Mutational analysis of a minibinder against a Globicatella PTS sugar transporter subunit IIA

Target, PTS sugar transporter subunit IIA (possibly a single domain): MIGIVVTGHGEFADGIYKSFEMIAGHADNVSIVRFEDGMDLNEFHHKLNEVFTKYSNQYKGVLVLTDLLGGTPFNTSMVISQEFERVRVLTGTNLSMMIEGQLLSKVEDNVDKLANQIVEVGRLAVSFPEIIFDTDEEKVEEGI

Starting binder: QRLRLRFPSKAQGFAFVRLLFRIFLYQTIREGKDTSNVEEEFLEAFGFKFYEHDDDDSDELDVEYSTDHLKV

Computed backbone of the complex, before any changes:
């Protein structure tokens, strides 16, 4: 089992988790860490280090989901992760990554394999699908 | 009611179907229902149809499905 940490600006982590929870219910292997406006960087670093330490002792690895590439949650997580053998940091987190990431985290022990799978999930979830109408309008006319 | 979506790539279209299955599975578990036939039930509920484009350079995929079972 892999532990999941979600961290981002303001209520990003809360919003991701609450949206996930609405769909999937409570998850015991997930922690959120807020980066709040005006937060002391040493305090934020300490909070992340505490959860990475706890989850590294409890799980086979730790997957960290961050909101913004190069933002404080990402940079701080990457710096701290160097002190751990099995902490991996992702960025650009969307709801699909959280949903599939939590499901797979329960049955996957290889954090590198999980990280690569969830990056691909996130990339494939971003799209602009087009609605196609040509067949449905004809059937509606016949369905009287 | 049915919806037909055109995805820019087959990979995105199949990722959409996979995500829908994950959501359906979570809802089945949360409702305390038996999961032994969950894949068959999923496919029956959504009634997927796939339309590929035979043009040389197209990787597009159309996914048509029933919206009657979307709960969230």
């Amino acid at each position: 089992m892999i532990g999941i940490v979600v961290t981002g600006h303001g209520e990003f982590a809360d919003g991701i988790y609450k949206s996930f929870e609405m769909i999937a219910g409570h998850a015991d292997n997930v922690s959120i860490v807020r980066f709040e406006d005006g937060m002391d960087l040493n305090e934020f670093h300490h909070k992340l280090n505490e959860v990475f330490t706890k989850y590294s002792n409890q799980y086979k690895g730790v997957l960290v989901l961050t909101d913004l590439l190069g933002g404080t949650p990402f940079n701080t997580s990457m710096v701290i992760s160097q002190e751990f053998e099995r902490v991996r940091v992702l960025t650009g987190t969307n709801l699909s990554m959280m949903i599939e990431g939590q499901l797979l985290s329960k049955v996957e022990d290889n954090v590198d394999k999980l990280a690569n799978q969830i990056v691909e999930v996130g990339r494939l979830a971003v799209s602009f699908p087009e609605i196609i109408f040509d067949t449905d309008e004809e059937k509606v006319e016949e369905g009287i | 009611q049915r919806l037909r979506l055109r995805f820019p790539s087959k990979a995105q279209g199949f990722a959409f179907v996979r995500l829908l299955f994950r959501i359906f599975l979570y809802q089945t578990i949360r409702e305390g229902k038996d999961t032994s036939n969950v894949e068959e039930e999923f496919l029956e509920a959504f009634g997927f149809k796939f339309y590929e484009h035979d043009d040389d350079d197209s990787d597009e995929l159309d996914v048509e499905y029933s919206t009657d079972h979307l709960k969230v």

All structures and binding effects described here were predicted by computation rather than measured.

(1) The starting binder served as the baseline for R6Y+R30N. Its Arg6, in the first strand, made a backbone hydrogen bond with target Glu130 and lay against Ile132. Its Arg30, in the first helix, hydrogen-bonded to the backbone of target Met22 and Ile23 and touched Ala24 and Gly25. Together, the changes greatly decreased predicted affinity. The mutant could not be placed reliably on the target, and neither mutation could be singled out as the cause.

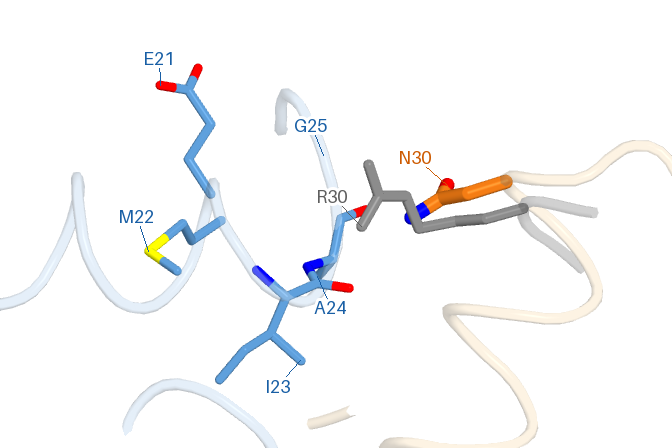
R30N with target Glu21 to Gly25; in all close-ups the old side chain is gray, the new one orange and target residues blue. Only one of the repeated predictions is pictured each time, with dashes for its possible hydrogen bonds; the text goes by what most predictions agree on, which may be fewer bonds.

(2) Y26F removed the hydroxyl from a first-helix tyrosine that rested on target Ala24, Ile99 and Leu103 and hydrogen-bonded to Gln102 and the Leu103 backbone. The mutation appeared inconsequential for predicted binding and was not retained. Phe26 kept all three nonpolar contacts without either hydrogen bond, suggesting that the ring mattered more than the hydroxyl.

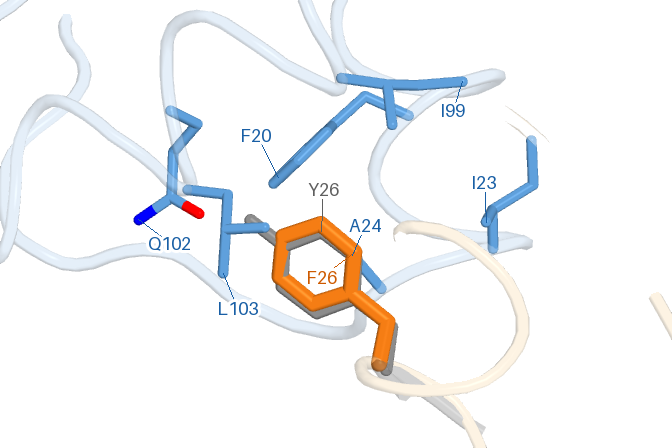
Y26F with target Phe20, Ala24, Ile99, Gln102 and Leu103.

(3) F7L replaced a first-strand phenylalanine that lay against target Pro129. Predicted affinity was at parity with the baseline, which was kept. Leu7 still met Pro129, while binder Pro8 gained contact with target Ser127 and binder Gln12 bonded to the backbone of target Leu124. An aromatic ring seemed dispensable here.

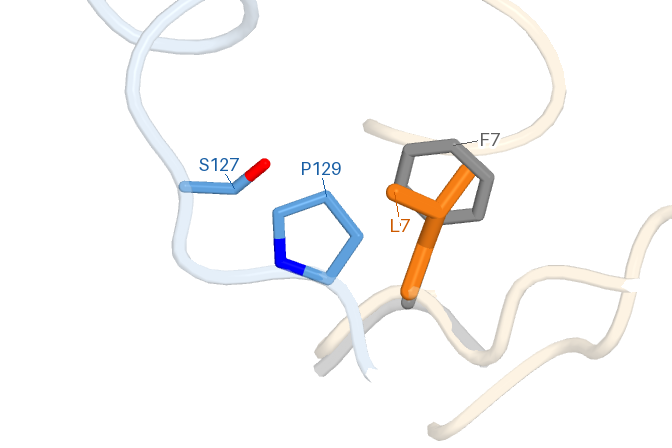
F7L with target Ser127 and Pro129.

(4) F7H exchanged the same phenylalanine, on target Pro129, for a smaller, polar ring. With F7H, predicted binding came out stronger, and the mutant became the baseline. His7 only grazed Pro129, so the contacts did not explain the gain.

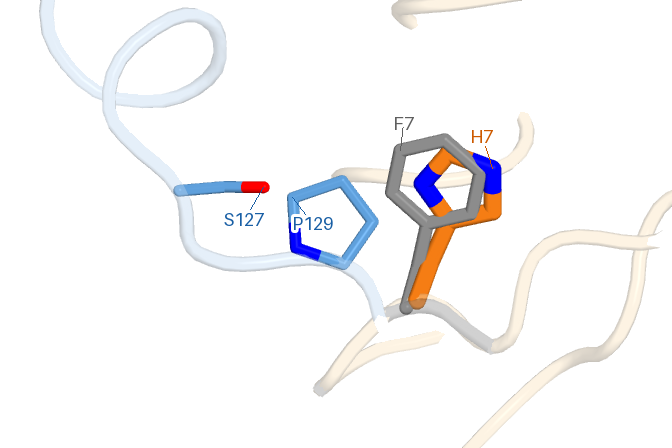
F7H with target Ser127 and Pro129.

(5) R22V shortened a first-helix arginine that leaned on target Glu100 and Leu103 and formed a salt bridge with Glu100. The target was predicted to find this mutant a much tighter partner, and it became the baseline. Val22 touched both residues without the salt bridge. Binder Arg18, already paired with Glu100, now also rested against it, and binder Arg6 settled against target Glu130. A compact nonpolar side chain probably suited Leu103 while leaving Arg18 more room.

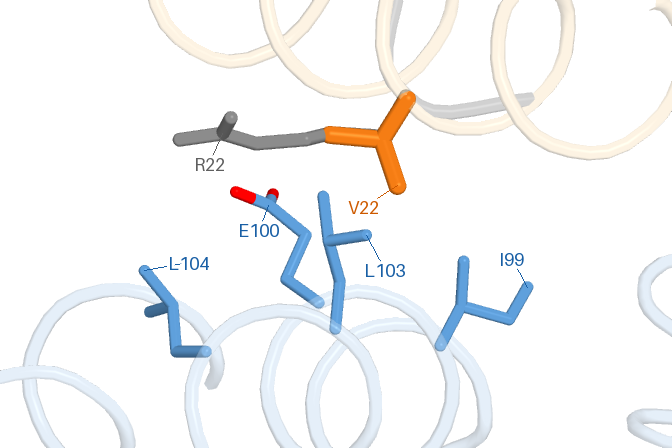
R22V with target Ile99, Glu100, Leu103 and Leu104.

(6) L25K put a charge in the first helix where the baseline's leucine contacted target Leu103. Predicted affinity declined, and the mutation was dropped. Lys25 made no lasting contact with the target, probably because a flexible, charged side chain favors solvent over a leucine surface.

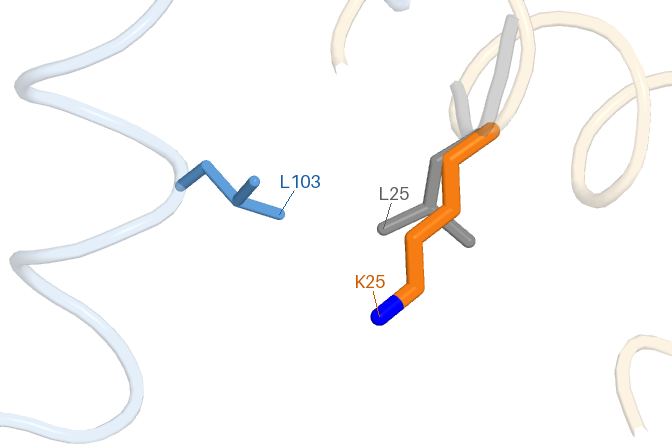
L25K with target Leu103.

(7) R18I replaced the first-helix arginine that lay against target Glu100 and formed a salt bridge with it. This change decreased the binder's predicted affinity and was discarded. Ile18 scarcely reached Glu100, and binder Leu25 lost target Leu103, although binder Pro8 gained target Ser127. The loss likely reflected removal of the remaining salt bridge to Glu100.

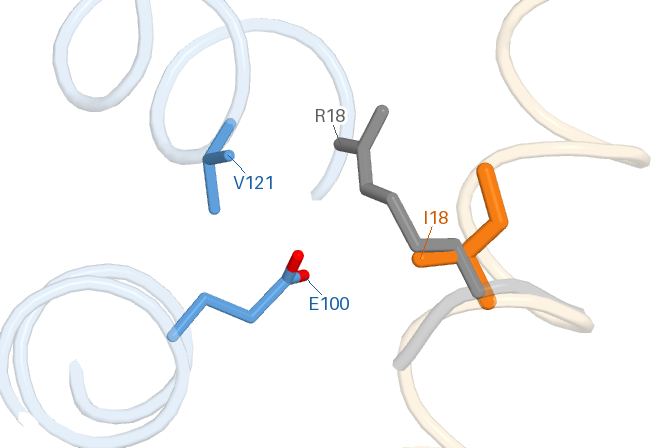
R18I with target Glu100 and Val121.

(8) L3F enlarged a first-strand leucine that touched target Ile131. The mutation appeared neutral for predicted binding and was not kept. Phe3 only brushed Ile131, suggesting that close contact from this position contributed little.

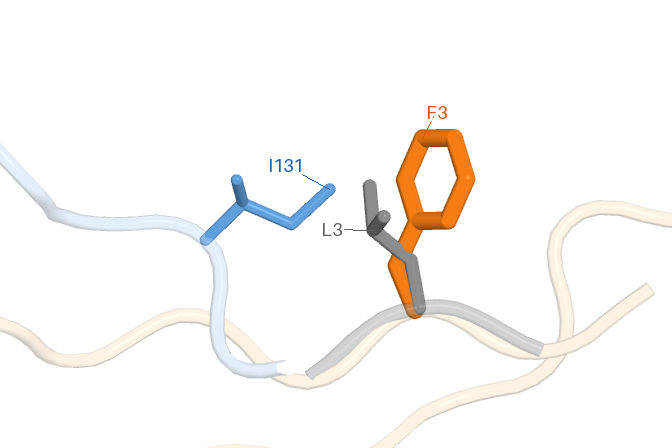
L3F with target Ile131.

(9) R6Y was next made alone. In the baseline's first strand, Arg6 shared a backbone hydrogen bond with target Glu130 and lay against Glu130 and Ile132. The mutant showed a predicted loss of affinity and was set aside. Tyr6 preserved all these contacts, so they offered no explanation, though removing a positive charge beside Glu130 may have contributed.

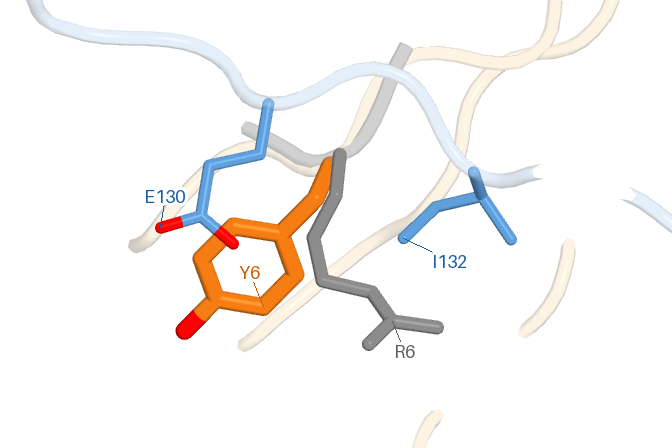
R6Y with target Glu130 and Ile132.

(10) Y51R altered a second-strand tyrosine that had no persistent contact with the target. With Y51R, computed binding came out about equal to the baseline, which stood. Both Arg51 and binder Arg4 formed salt bridges with target Glu137. Charge pairs on this acidic tail may have gained little over interaction with water.

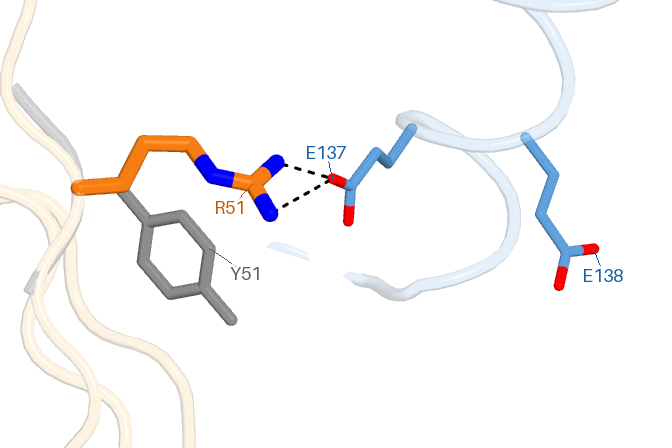
Y51R with target Glu137 and Glu138.

(11) L19Y placed a large, hydroxyl-bearing ring in the first helix, where leucine sat against target Ile99 and Glu100. The mutant was predicted to be a looser partner and was not carried forward. Tyr19 instead touched target Val121 and Ala125 and hydrogen-bonded to the Val121 backbone, while binder Arg30 gained a bond to the backbone of target Glu21. The ring was probably too large for the leucine's site, and its new contacts apparently did not compensate.

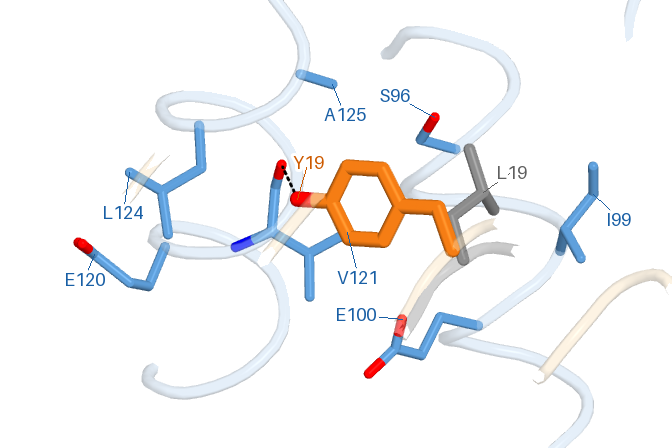
L19Y with target Ser96, Ile99, Glu100, Val121, Leu124 and Ala125.

(12) Y26F+H69A combined two binder mutations. Tyr26 still rested on target Ala24, Ile99 and Leu103 and hydrogen-bonded to Gln102 and the Leu103 backbone, whereas His69, in a loop, had no stable target contact. Predicted affinity improved, and the double mutant became the baseline. Phe26 lost the hydrogen bonds but added target Phe20 to its nonpolar contacts, and Ala69 made no stable contact. Closer ring packing may have helped, but Y26F alone had been neutral on an earlier baseline and H69A was never tested alone, so neither could be credited.

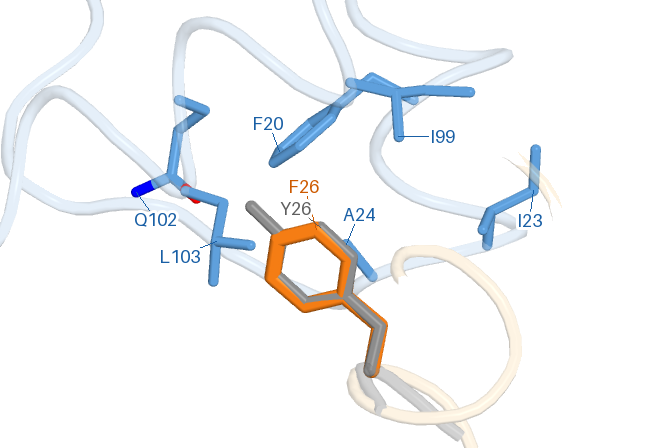
Y26F with target Phe20, Ala24, Ile99, Gln102 and Leu103.

(13) A15G+I23M changed two first-helix residues: Ala15, which touched target Leu124, and binder Ile23, which touched the target's own Ile23. The pair appeared to be highly detrimental, with a large drop in predicted affinity, and was rejected. Gly15 lost Leu124, while binder Met23 kept its partner. Binder Leu19 also lost target Ile99, binder Phe26 lost target Phe20, and binder Gln27 lost its bond to the backbone of target Ile23. Glycine may have loosened the helix, or methionine may have fitted poorly; the effects were not separated.

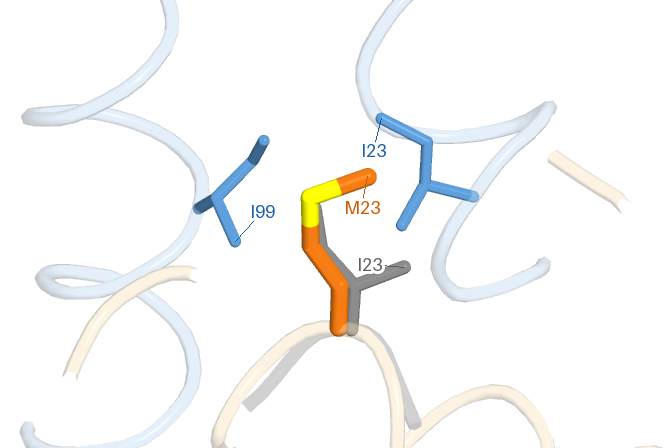
I23M with target Ile23 and Ile99.

(14) F26V removed the first-helix ring that contacted target Phe20, Ala24, Ile99 and Leu103. The baseline's Phe26 was kept, as the mutant's predicted affinity was lower. Val26 reached only Ala24, and binder Arg18, Leu19 and Leu25 lost their packing against target Glu100, Ile99 and Leu103, respectively. Valine was probably too small for a site that either aromatic residue could fill.

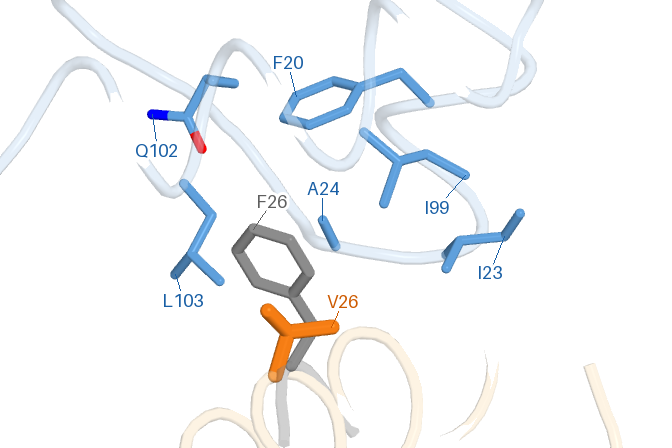
F26V with target Phe20, Ala24, Ile99 and Leu103.

(15) R30K exchanged one basic residue for another in the first helix, where arginine hydrogen-bonded to the backbone of target Met22 and lay over Ala24 and Gly25. With R30K, predicted binding came out roughly unchanged, and Arg30 stayed. Lys30 kept the hydrogen bond but not the other contacts, suggesting that a long, positive hydrogen-bond donor was sufficient.

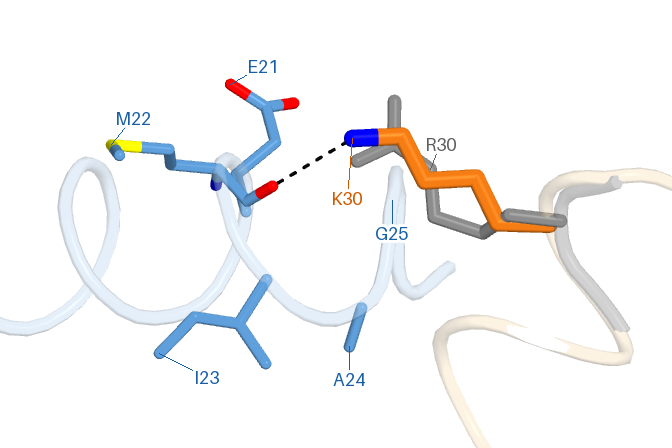
R30K with target Met22, Ala24 and Gly25.

(16) R30D+D62M reversed the charge of binder Arg30, which bonded to the target Met22 backbone and touched Ala24 and Gly25, and replaced third-strand Asp62, which only skimmed target Ile132. The target was expected to hold this mutant more loosely, and both mutations were dropped. Met62 rested on Ile132 and binder Arg6 gained a salt bridge to target Glu130, but Asp30 made no lasting contact and binder Phe26 lost target Phe20. A short, acidic side chain cannot donate a hydrogen bond to a backbone carbonyl, which made R30D a plausible but unproven cause.

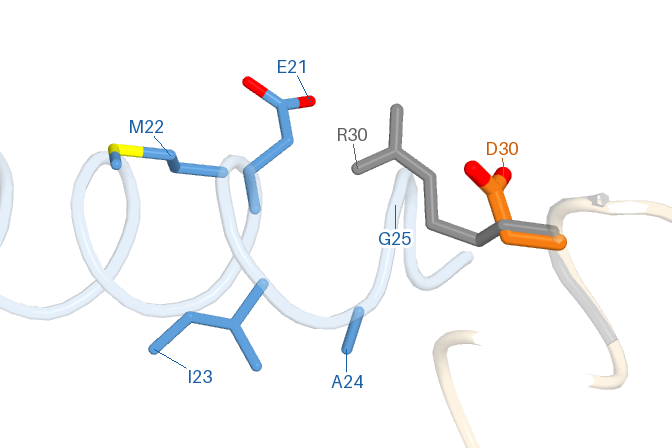
R30D with target Met22, Ala24 and Gly25.

(17) L19W introduced the largest side chain at the first-helix leucine, which in this baseline contacted target Ser96, Ile99 and Glu100. Predicted affinity declined sharply, and Leu19 was retained. Trp19 touched the same residues, but binder Arg18, Ile23 and Phe26 lost their packing against target Glu100, Ile23 and Phe20, respectively. As with tyrosine, the site seemed too small, and the indole may have propped the helix away from the target.

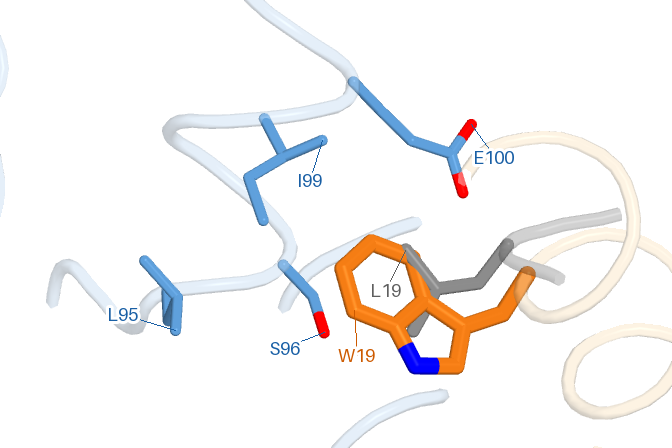
L19W with target Leu95, Ser96, Ile99 and Glu100.

(18) R4H replaced a first-strand arginine that lay against target Ile132 and shared a backbone hydrogen bond with it. The change did not appreciably alter predicted affinity and was not adopted. His4 kept both interactions, although binder Arg6 no longer rested on target Glu130. Backbone pairing probably mattered more here than side-chain identity.

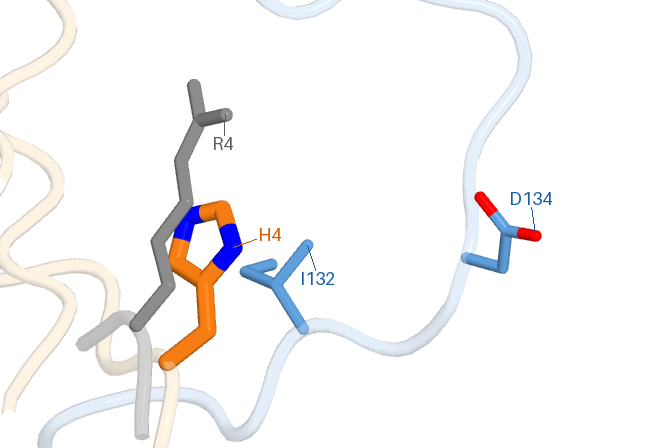
R4H with target Ile132 and Asp134.

(19) V22R restored the original first-helix arginine in place of the valine that touched target Glu100 and Leu103. The reversion appeared strongly detrimental to predicted binding, and Val22 was kept. Arg22 touched both residues and regained its salt bridge, but binder Arg18, Leu19 and Leu25 lost their packing against target Glu100, Ser96 and Leu103, respectively. This mirrored mutant 5 and suggested that arginine crowded its neighbors at a cost the salt bridge could not repay.

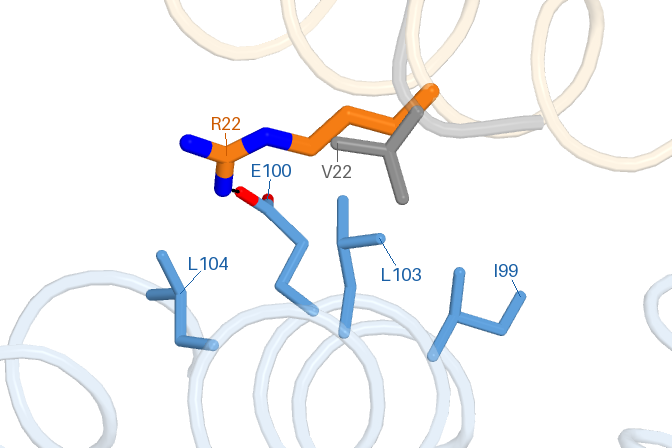
V22R with target Ile99, Glu100, Leu103 and Leu104.

The best design overall was mutant 12, which carried F7H+R22V+Y26F+H69A. It had a confidently modelled interface and was predicted to bind far better than the starting binder.

Final binder: QRLRLRHPSKAQGFAFVRLLFVIFLFQTIREGKDTSNVEEEFLEAFGFKFYEHDDDDSDELDVEYSTDALKV

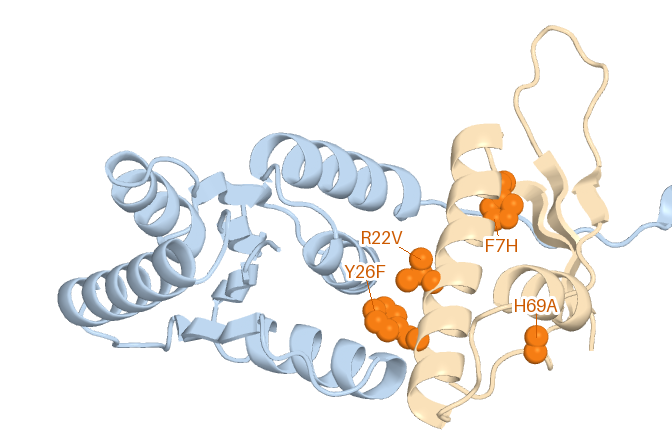
The final complex, with the target pale blue, the binder pale orange and side chains that differ from the start as orange spheres.

The predictions favored a binder whose first helix fitted closely against the target's largely nonpolar helical surface. They preferred binder Leu19 against target Ser96, Ile99 and Glu100, a compact Val22 against Glu100 and Leu103, and a nonpolar Leu25 against Leu103. Position 26 called for an aromatic ring among target Phe20, Ala24, Ile99 and Leu103, with no need for a hydroxyl. Binder Ala15 and Ile23, tested only together, were best left in place. Among polar contacts, the predictions favored Arg18 paired with target Glu100, and arginine or lysine at position 30 to reach the target Met22 backbone.

The binder's first strand formed a second anchor, pairing through the backbone of positions 4 and 6 with target Ile132 and Glu130. Arginine was preferred to tyrosine at position 6 and histidine to phenylalanine at position 7, while positions 3 and 4 tolerated the substitutions tried.

The predictions argued against bulky aromatics at binder position 19, arginine at 22, lysine at 25, a small side chain at 26 and loss of Arg18. Short side chains at 30 were suspect, though seen only in double mutants. Extra salt bridges to target Glu137 brought no predicted gain, and a second one to Glu100 was worth less than a close fit along the helix.